# An antibody Fv against a four-helix bundle protein

The target was a four-helix bundle protein from Verrucomicrobiota, possibly one domain of a larger chain. Its site was a helical surface with a largely nonpolar patch between acidic and basic residues.

Target sequence: MSARASAVKLTKSTKVILQSWDQVKTCWRDSRQREFEKDFIETLPDDISAAIRVIEEIDKIITRARRDCEN

Starting Fv: VH: QVQLKESGPGLVAPSQSLSITCTVSGFSLTSSDLHWVRQPPGKGLEWLGVIWFFDIESYNSALMSRVSISKDNSKSQVFLKMKSLQTDDTAMYYCARTDSANGGLRRSFDYWGQGTSVTVSS VL: QAVVTQESALTTSPGETVTLTCRSSTGAVTTRHYANWVQEKPDHLFTGLIGGTSNRVPGVPARFSGSLIGDKAALTITGAQTEDEAIYFCALRDRGIWVFGGGTKLTVL

Backbone model:
Amino acid sequence: MSARASAVKLTKSTKVILQSWDQVKTCWRDSRQREFEKDFIETLPDDISAAIRVIEEIDKIITRARRDCEN
Amino acid sequence: QVQLKESGPGLVAPSQSLSITCTVSGFSLTSSDLHWVRQPPGKGLEWLGVIWFFDIESYNSALMSRVSISKDNSKSQVFLKMKSLQTDDTAMYYCARTDSANGGLRRSFDYWGQGTSVTVSS
Amino acid sequence: QAVVTQESALTTSPGETVTLTCRSSTGAVTTRHYANWVQEKPDHLFTGLIGGTSNRVPGVPARFSGSLIGDKAALTITGAQTEDEAIYFCALRDRGIWVFGGGTKLTVL
Repeated sequence: MSARASAVKLTKSTKVILQSWDQVKTCWRDSRQREFEKDFIETLPDDISAAIRVIEEIDKIITRARRDCEN
Repeated sequence: QVQLKESGPGLVAPSQSLSITCTVSGFSLTSSDLHWVRQPPGKGLEWLGVIWFFDIESYNSALMSRVSISKDNSKSQVFLKMKSLQTDDTAMYYCARTDSANGGLRRSFDYWGQGTSVTVSS
Repeated sequence: QAVVTQESALTTSPGETVTLTCRSSTGAVTTRHYANWVQEKPDHLFTGLIGGTSNRVPGVPARFSGSLIGDKAALTITGAQTEDEAIYFCALRDRGIWVFGGGTKLTVL
């Protein structure tokens, strides 16, 4: 419901994905693995950070708009 | 006021490990990302890694996983550990924060510590 | 890994407009690189100026502006002042790492 609850859920899912990736790396060690890591895994925290920050910004806007519509 | 201050050992022997602490004030580590950056003598800056506000770490892959970053939110401290030091690890070591205003679009290295000098002497 | 290239040195005079550039070896600099500009003054005093290409850090004088010019990130100082004499680093976010340029020494004479 809140931006905080969304952030916790996103963070937990991200940690699970990163743990799964660490396991895959033990048996997938070619140039395709390295490129996939660089293109998707290493950028995942950036995407999660951006998502949380956008949700927080939207939540602030909605809260202000709701206050302005009261009375 | 936002402040960051590094504290480290100064001199380290080759093959040993480095531990540096960044103590912050004026903001919470639960709302900001903290980075480690180093500057070898007469050279430019090298990013070592970040600990994100949501407790995930990202590292410079060029450092071959020698770097570990952790934090203690309640003590307002971030820790850098490096192992297997060599003479080319001699540098000023800085912590810096990023401000992610505008829904994460800004990402500014807005505040830096004064740095701590680390010399790896053979 | 990307190599980020800056001019090694530039000289300007008080009141002049000067532009520093920042190029990536992997291609054009875009807003997704979140270009940063950081000022270093003696001794090892680092201050953030610009992040996310053009977003001025609060408290930074308005004479500092960031942009994209062609394939490069740019820092423009409009009406340079003697206190602007410093080393200026750019940094680009590229595929999960930050890469800093070598720095530009700006001299204001």

All structures and binding effects were computed rather than measured. Numbering is sequential along each chain; H: and L: mark the binder's heavy and light chains, and target residues have no prefix.

In the starting design, the first current lead, H:W52, H:F53, H:F54 and H:I56 of CDR-H2 covered the surface around L18, P45 and I52. H:R107 and L:R93 formed salt bridges with D46, and L:R95 with D39.

## CDR-H2 and the surrounding loops

Mutant H:S31L/H:F54L was predicted to be far worse than the current lead. H:S31 had made a backbone hydrogen bond to R53, and H:F54 had lain against T11, P45, I48, S49 and I52. The mutant could not be placed reliably, leaving the cause open.

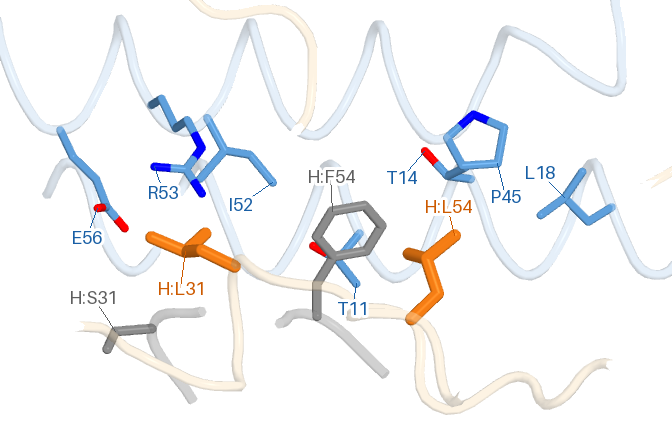
H:S31L/H:F54L near T11, P45, I52 and R53, with old side chains gray, new ones orange and target residues blue. Here and below, any dashes link polar atoms that lie close in one sampled model; some don't hold up in repeat predictions, and the text doesn't count them.

Following H:F53D/L:R95G, predicted binding was much weaker. No dependable complex emerged. Aspartate put a charge where H:F53 had met S49, I52 and R53, and glycine removed the salt bridge to D39; either could have been costly.

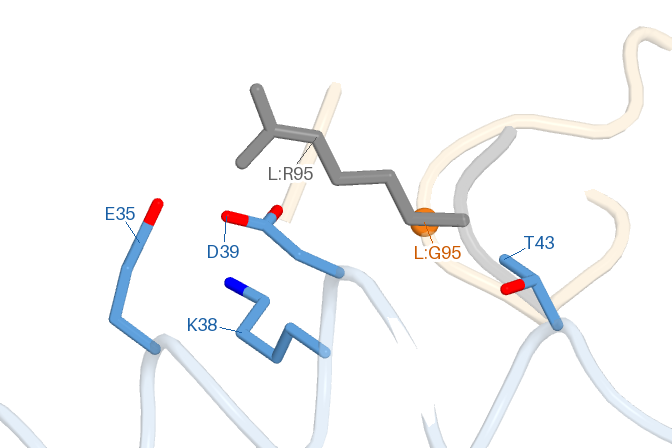
L:R95G near E35, K38 and D39, with the mutant overlaid on the earlier pose.

When H:F53L/H:F54T was modeled, the complex was stabilized, and this mutant became the current lead. H:L53 kept the ring's contacts with S49, I52 and R53. H:T54 gave up most of phenylalanine's packing, but retained T11 and made a backbone hydrogen bond with K15. Elsewhere, H:D33 hydrogen-bonded to S49, H:I56 reached P45, and H:R107 lost its bond to the D46 backbone while gaining a salt bridge to D47. Smaller side chains may have let the loop seat more closely.

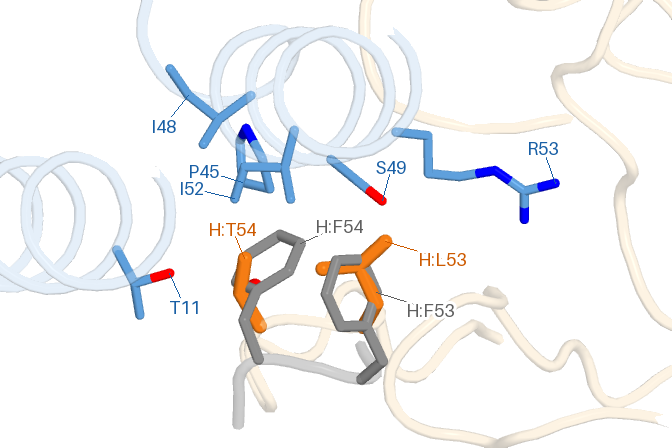
H:F53L/H:F54T near T11, P45, S49, I52 and R53.

## The acidic patch and the nonpolar face

Mutant H:L53F/L:R93D was computed to be far worse than the current lead. Its position on the target was uncertain. Besides restoring the ring at H:53, it replaced an arginine that bridged D46 and D47 with a carboxylate likely to repel them.

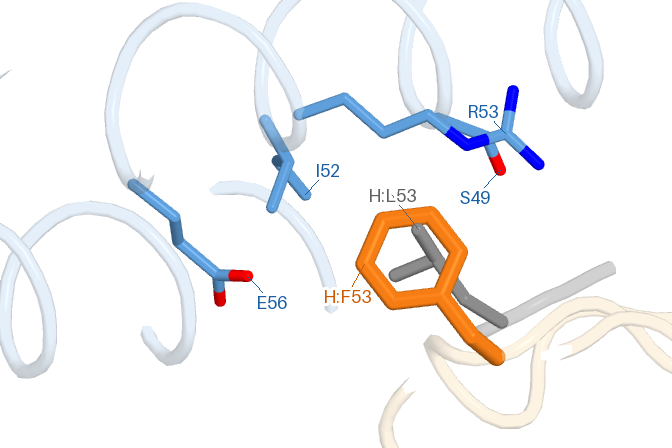
H:L53F near S49, I52 and R53.

After H:S58T/H:R107I, the Fv was expected to bind much more weakly. No reliable arrangement was found. H:S58 had only grazed P45, whereas H:R107 had paired with D46 and D47, making the lost charge the likelier cause.

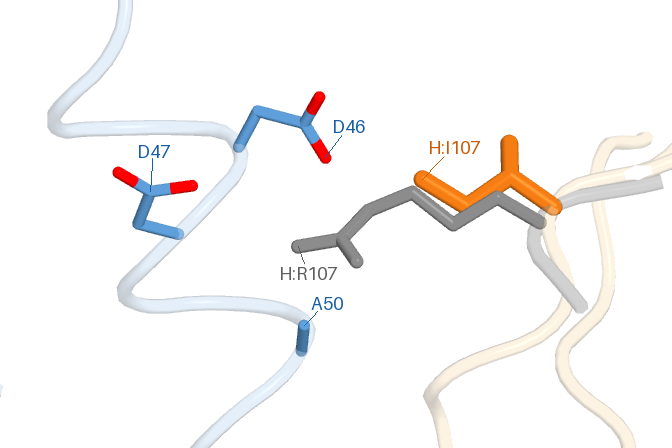
H:R107I near D46, D47 and A50.

Modeling H:I56F/L:R95F greatly destabilized the complex. H:F56 kept isoleucine's contacts with T14, K15, L18 and P45 and added T11, but the H:T54 bond to K15 disappeared. L:F95 rested on K38, D39 and T43 without arginine's salt bridges to E35 and D39. Added packing apparently did not replace these polar interactions.

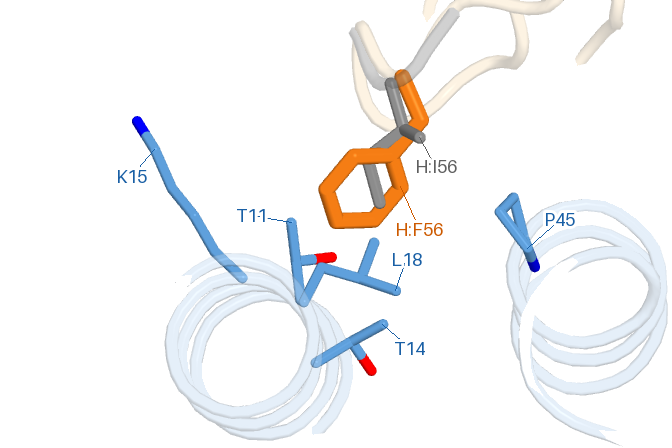
H:I56F near T11, T14, K15, L18 and P45.

Mutant H:T54S/H:S100W had a far worse predicted outcome than the current lead. H:S54 still met T11 but lost the K15 bond, while H:W100 added A50 to serine's contact with R53. The H:D33 bond to S49 and the H:I56 contact with L18 also went, suggesting a disturbed fit.

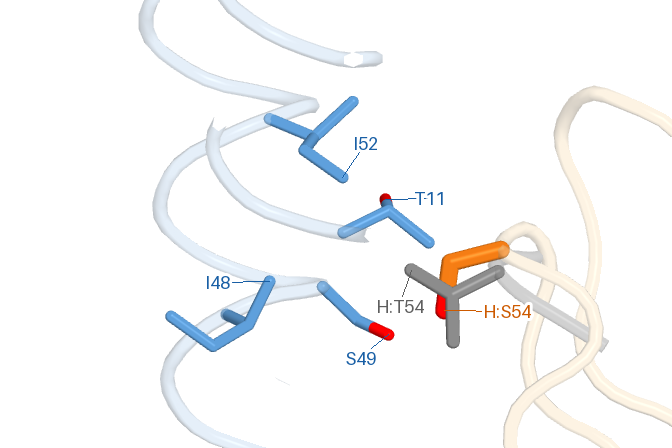
H:T54S near T11, I48, S49 and I52.

With H:T54V/L:G96F, computed binding weakened sharply. The binding geometry was unresolved. Valine kept threonine's shape beside T11 but lacked its hydroxyl, and phenylalanine added bulk where glycine had skimmed K38, E42 and T43. Either could have spoiled the fit.

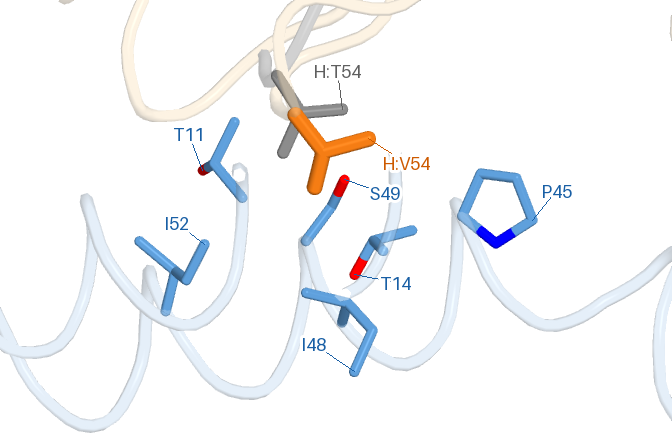
H:T54V near T11, T14, P45 and I52.

When H:L53F/H:I56G was modeled, the complex was severely destabilized. No trustworthy placement remained. The ring returned to H:53, and glycine removed the side chain covering T14, K15, L18 and P45, a plausible loss of nonpolar burial.

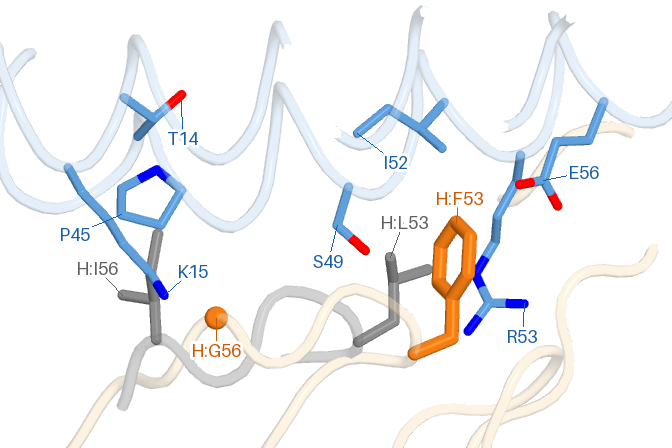
H:L53F/H:I56G near T14, K15, P45, I52 and R53.

## R53 and the flanks of the site

Mutant H:S58L/H:D99Y was predicted to be better than the current lead and replaced it. H:S58 and H:D99 had only brushed P45 and R53, respectively. Now H:L58 lay against E42, while H:Y99 both packed against R53 and hydrogen-bonded to it, as suits an aromatic ring bearing a hydroxyl. H:S100 gained a backbone bond with R53, H:W52 a hydrogen bond to D46, and L:R32 a salt bridge to D47. The two changes' contributions could not be separated.

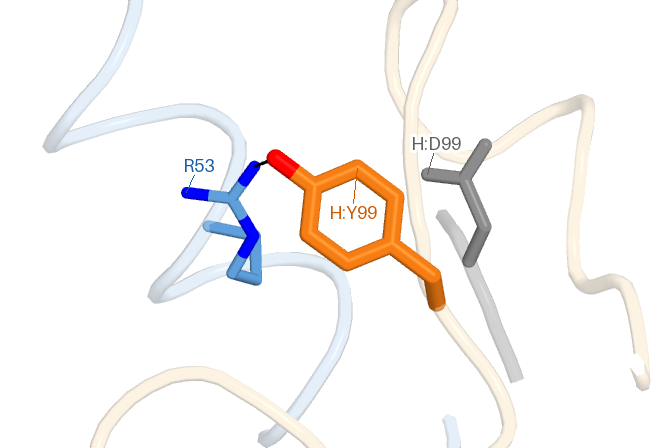
H:D99Y beside R53.

Following H:L53F/H:S100T, the expected binding was much weaker. The Fv had no well-defined position. Both changes added bulk near R53, where H:L53 and H:S100 had sat, so crowding was possible.

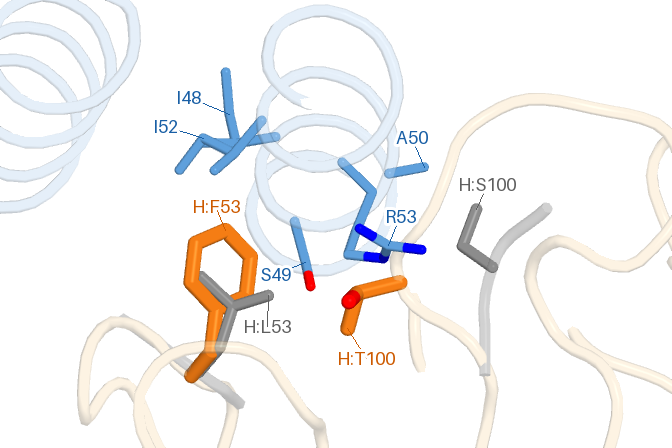
H:L53F/H:S100T near S49, A50, I52 and R53, with the mutant overlaid on the earlier pose.

Once H:I56D/L:R95G was introduced, the modeled complex was far less stable. H:D56 formed a salt bridge with K15 but lost T14 and placed a charge against nonpolar L18 and P45. L:G95 gave up the bridges to E35 and D39, and H:Y99 and H:S100 lost their bonds to R53. A new bridge from L:D94 to K38 evidently did not compensate.

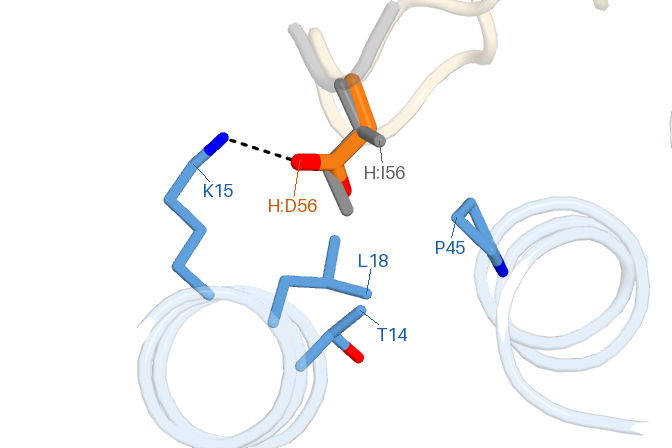
H:I56D near T14, K15, L18 and P45.

Mutant H:T30R/H:G103P was computed to be worse than the current lead. Neither residue at H:30 held a steady contact, and proline lost glycine's faint touch on V54. The H:S100 bond to R53 and the L:R32 bridge to D47 disappeared, perhaps because proline constrained CDR-H3.

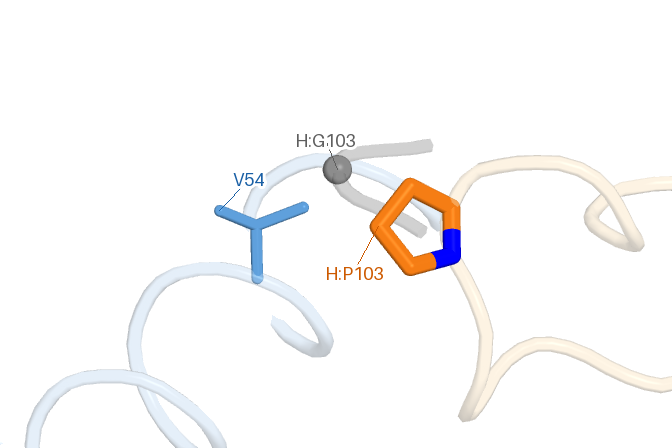
H:G103P near V54.

After H:D55E/H:I56L, predicted affinity fell steeply. H:E55 lost aspartate's marginal contact with K15, and H:L56 kept K15, L18 and P45 but not T14. H:Y99 also disengaged from R53, a distant effect that the local contacts did not explain.

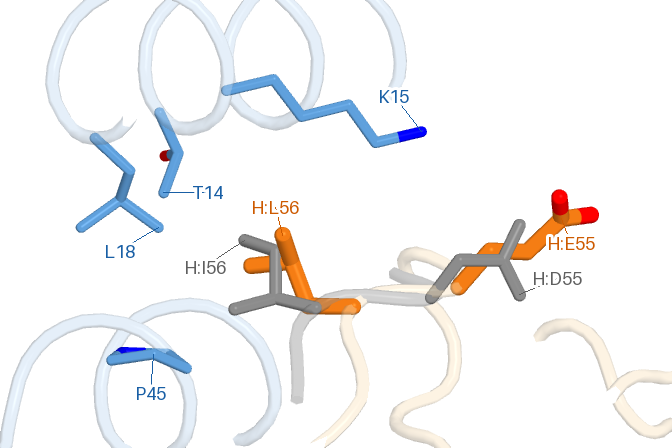
H:D55E/H:I56L near T14, K15, L18 and P45.

When H:L58R/L:R95W was modeled, the complex was destabilized. The Fv shifted, and H:R58 hydrogen-bonded to the E42 backbone in place of leucine's packing. L:W95 lay on R34 and K38, forfeiting the bridges to E35 and D39. L:R32 picked up D39, but H:Y99 lost its bond to R53.

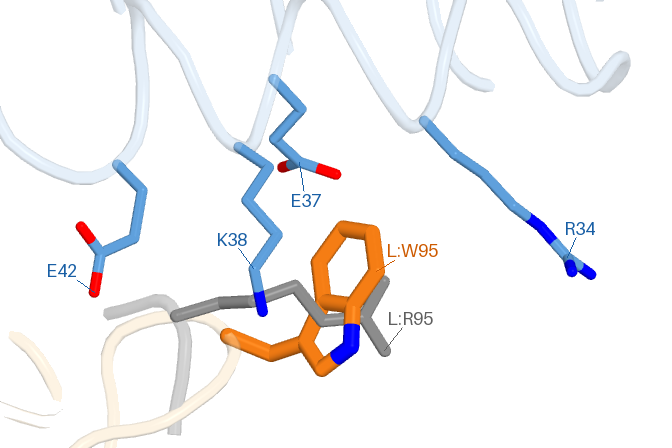
L:R95W near R34, E37, K38 and E42, with the previous binder overlaid on the new pose.

Mutant H:D55H/H:S100T was predicted to be far worse than the current lead. H:H55 had no persistent contact, and H:T100 only skirted D46, A50 and R53, where serine had packed against the last two and bonded to R53. H:Y99 lost R53 too, suggesting that the extra methyl group displaced the loop.

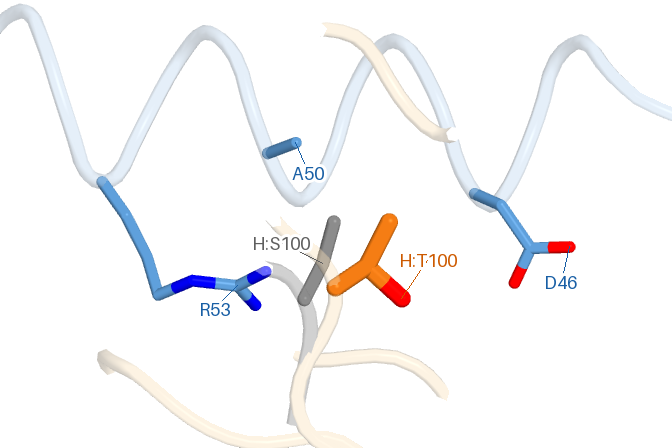
H:S100T near D46, A50 and R53, with the previous binder overlaid on the new pose.

Following H:I56M/L:R95K, computed binding was much weaker. H:M56 traded L18 for T11, and L:K95 kept the bridge to D39 but not to E35. Packing of H:Y99 against R53 was also lost. Preserving hydrophobicity and charge thus appeared insufficient without the original shapes.

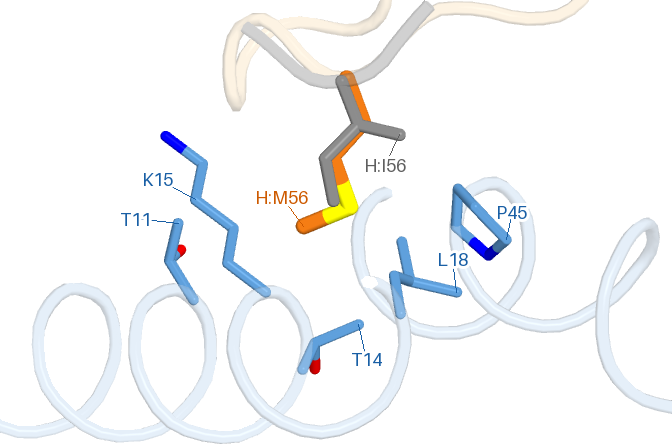
H:I56M near T11, T14, K15, L18 and P45.

## The complete interface

The best design carried H:F53L/H:F54T/H:S58L/H:D99Y. It was predicted to bind far better than the starting Fv, with a confidently modeled interface.

Final Fv: VH: QVQLKESGPGLVAPSQSLSITCTVSGFSLTSSDLHWVRQPPGKGLEWLGVIWLTDIELYNSALMSRVSISKDNSKSQVFLKMKSLQTDDTAMYYCARTYSANGGLRRSFDYWGQGTSVTVSS VL: QAVVTQESALTTSPGETVTLTCRSSTGAVTTRHYANWVQEKPDHLFTGLIGGTSNRVPGVPARFSGSLIGDKAALTITGAQTEDEAIYFCALRDRGIWVFGGGTKLTVL

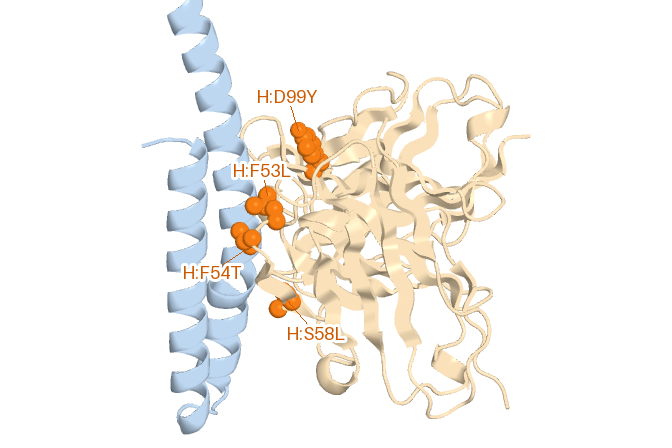
The final complex, with the target pale blue, the binder pale orange and side chains differing from the start as orange spheres.

Because changes came in pairs, preferences at single positions were inferences. On the nonpolar face, the predictions favored tryptophan at H:52 over P45, D46 and S49, leucine at H:53 against I52, threonine at H:54 by T11 and K15, and isoleucine at H:56 across T14, K15, L18 and P45. On the flanks, they favored leucine at H:58 against E42, and tyrosine at H:99 with a small serine at H:100 around R53.

The acidic residues were best matched by arginines: H:R107, L:R32 and L:R93 at the D46 and D47 pair, and L:R95 spanning E35 and D39. The predictions argued against removing or reversing these charges, substituting lysine at L:95, replacing H:I56, enlarging H:S100, or restoring phenylalanine at H:53 beside H:T54.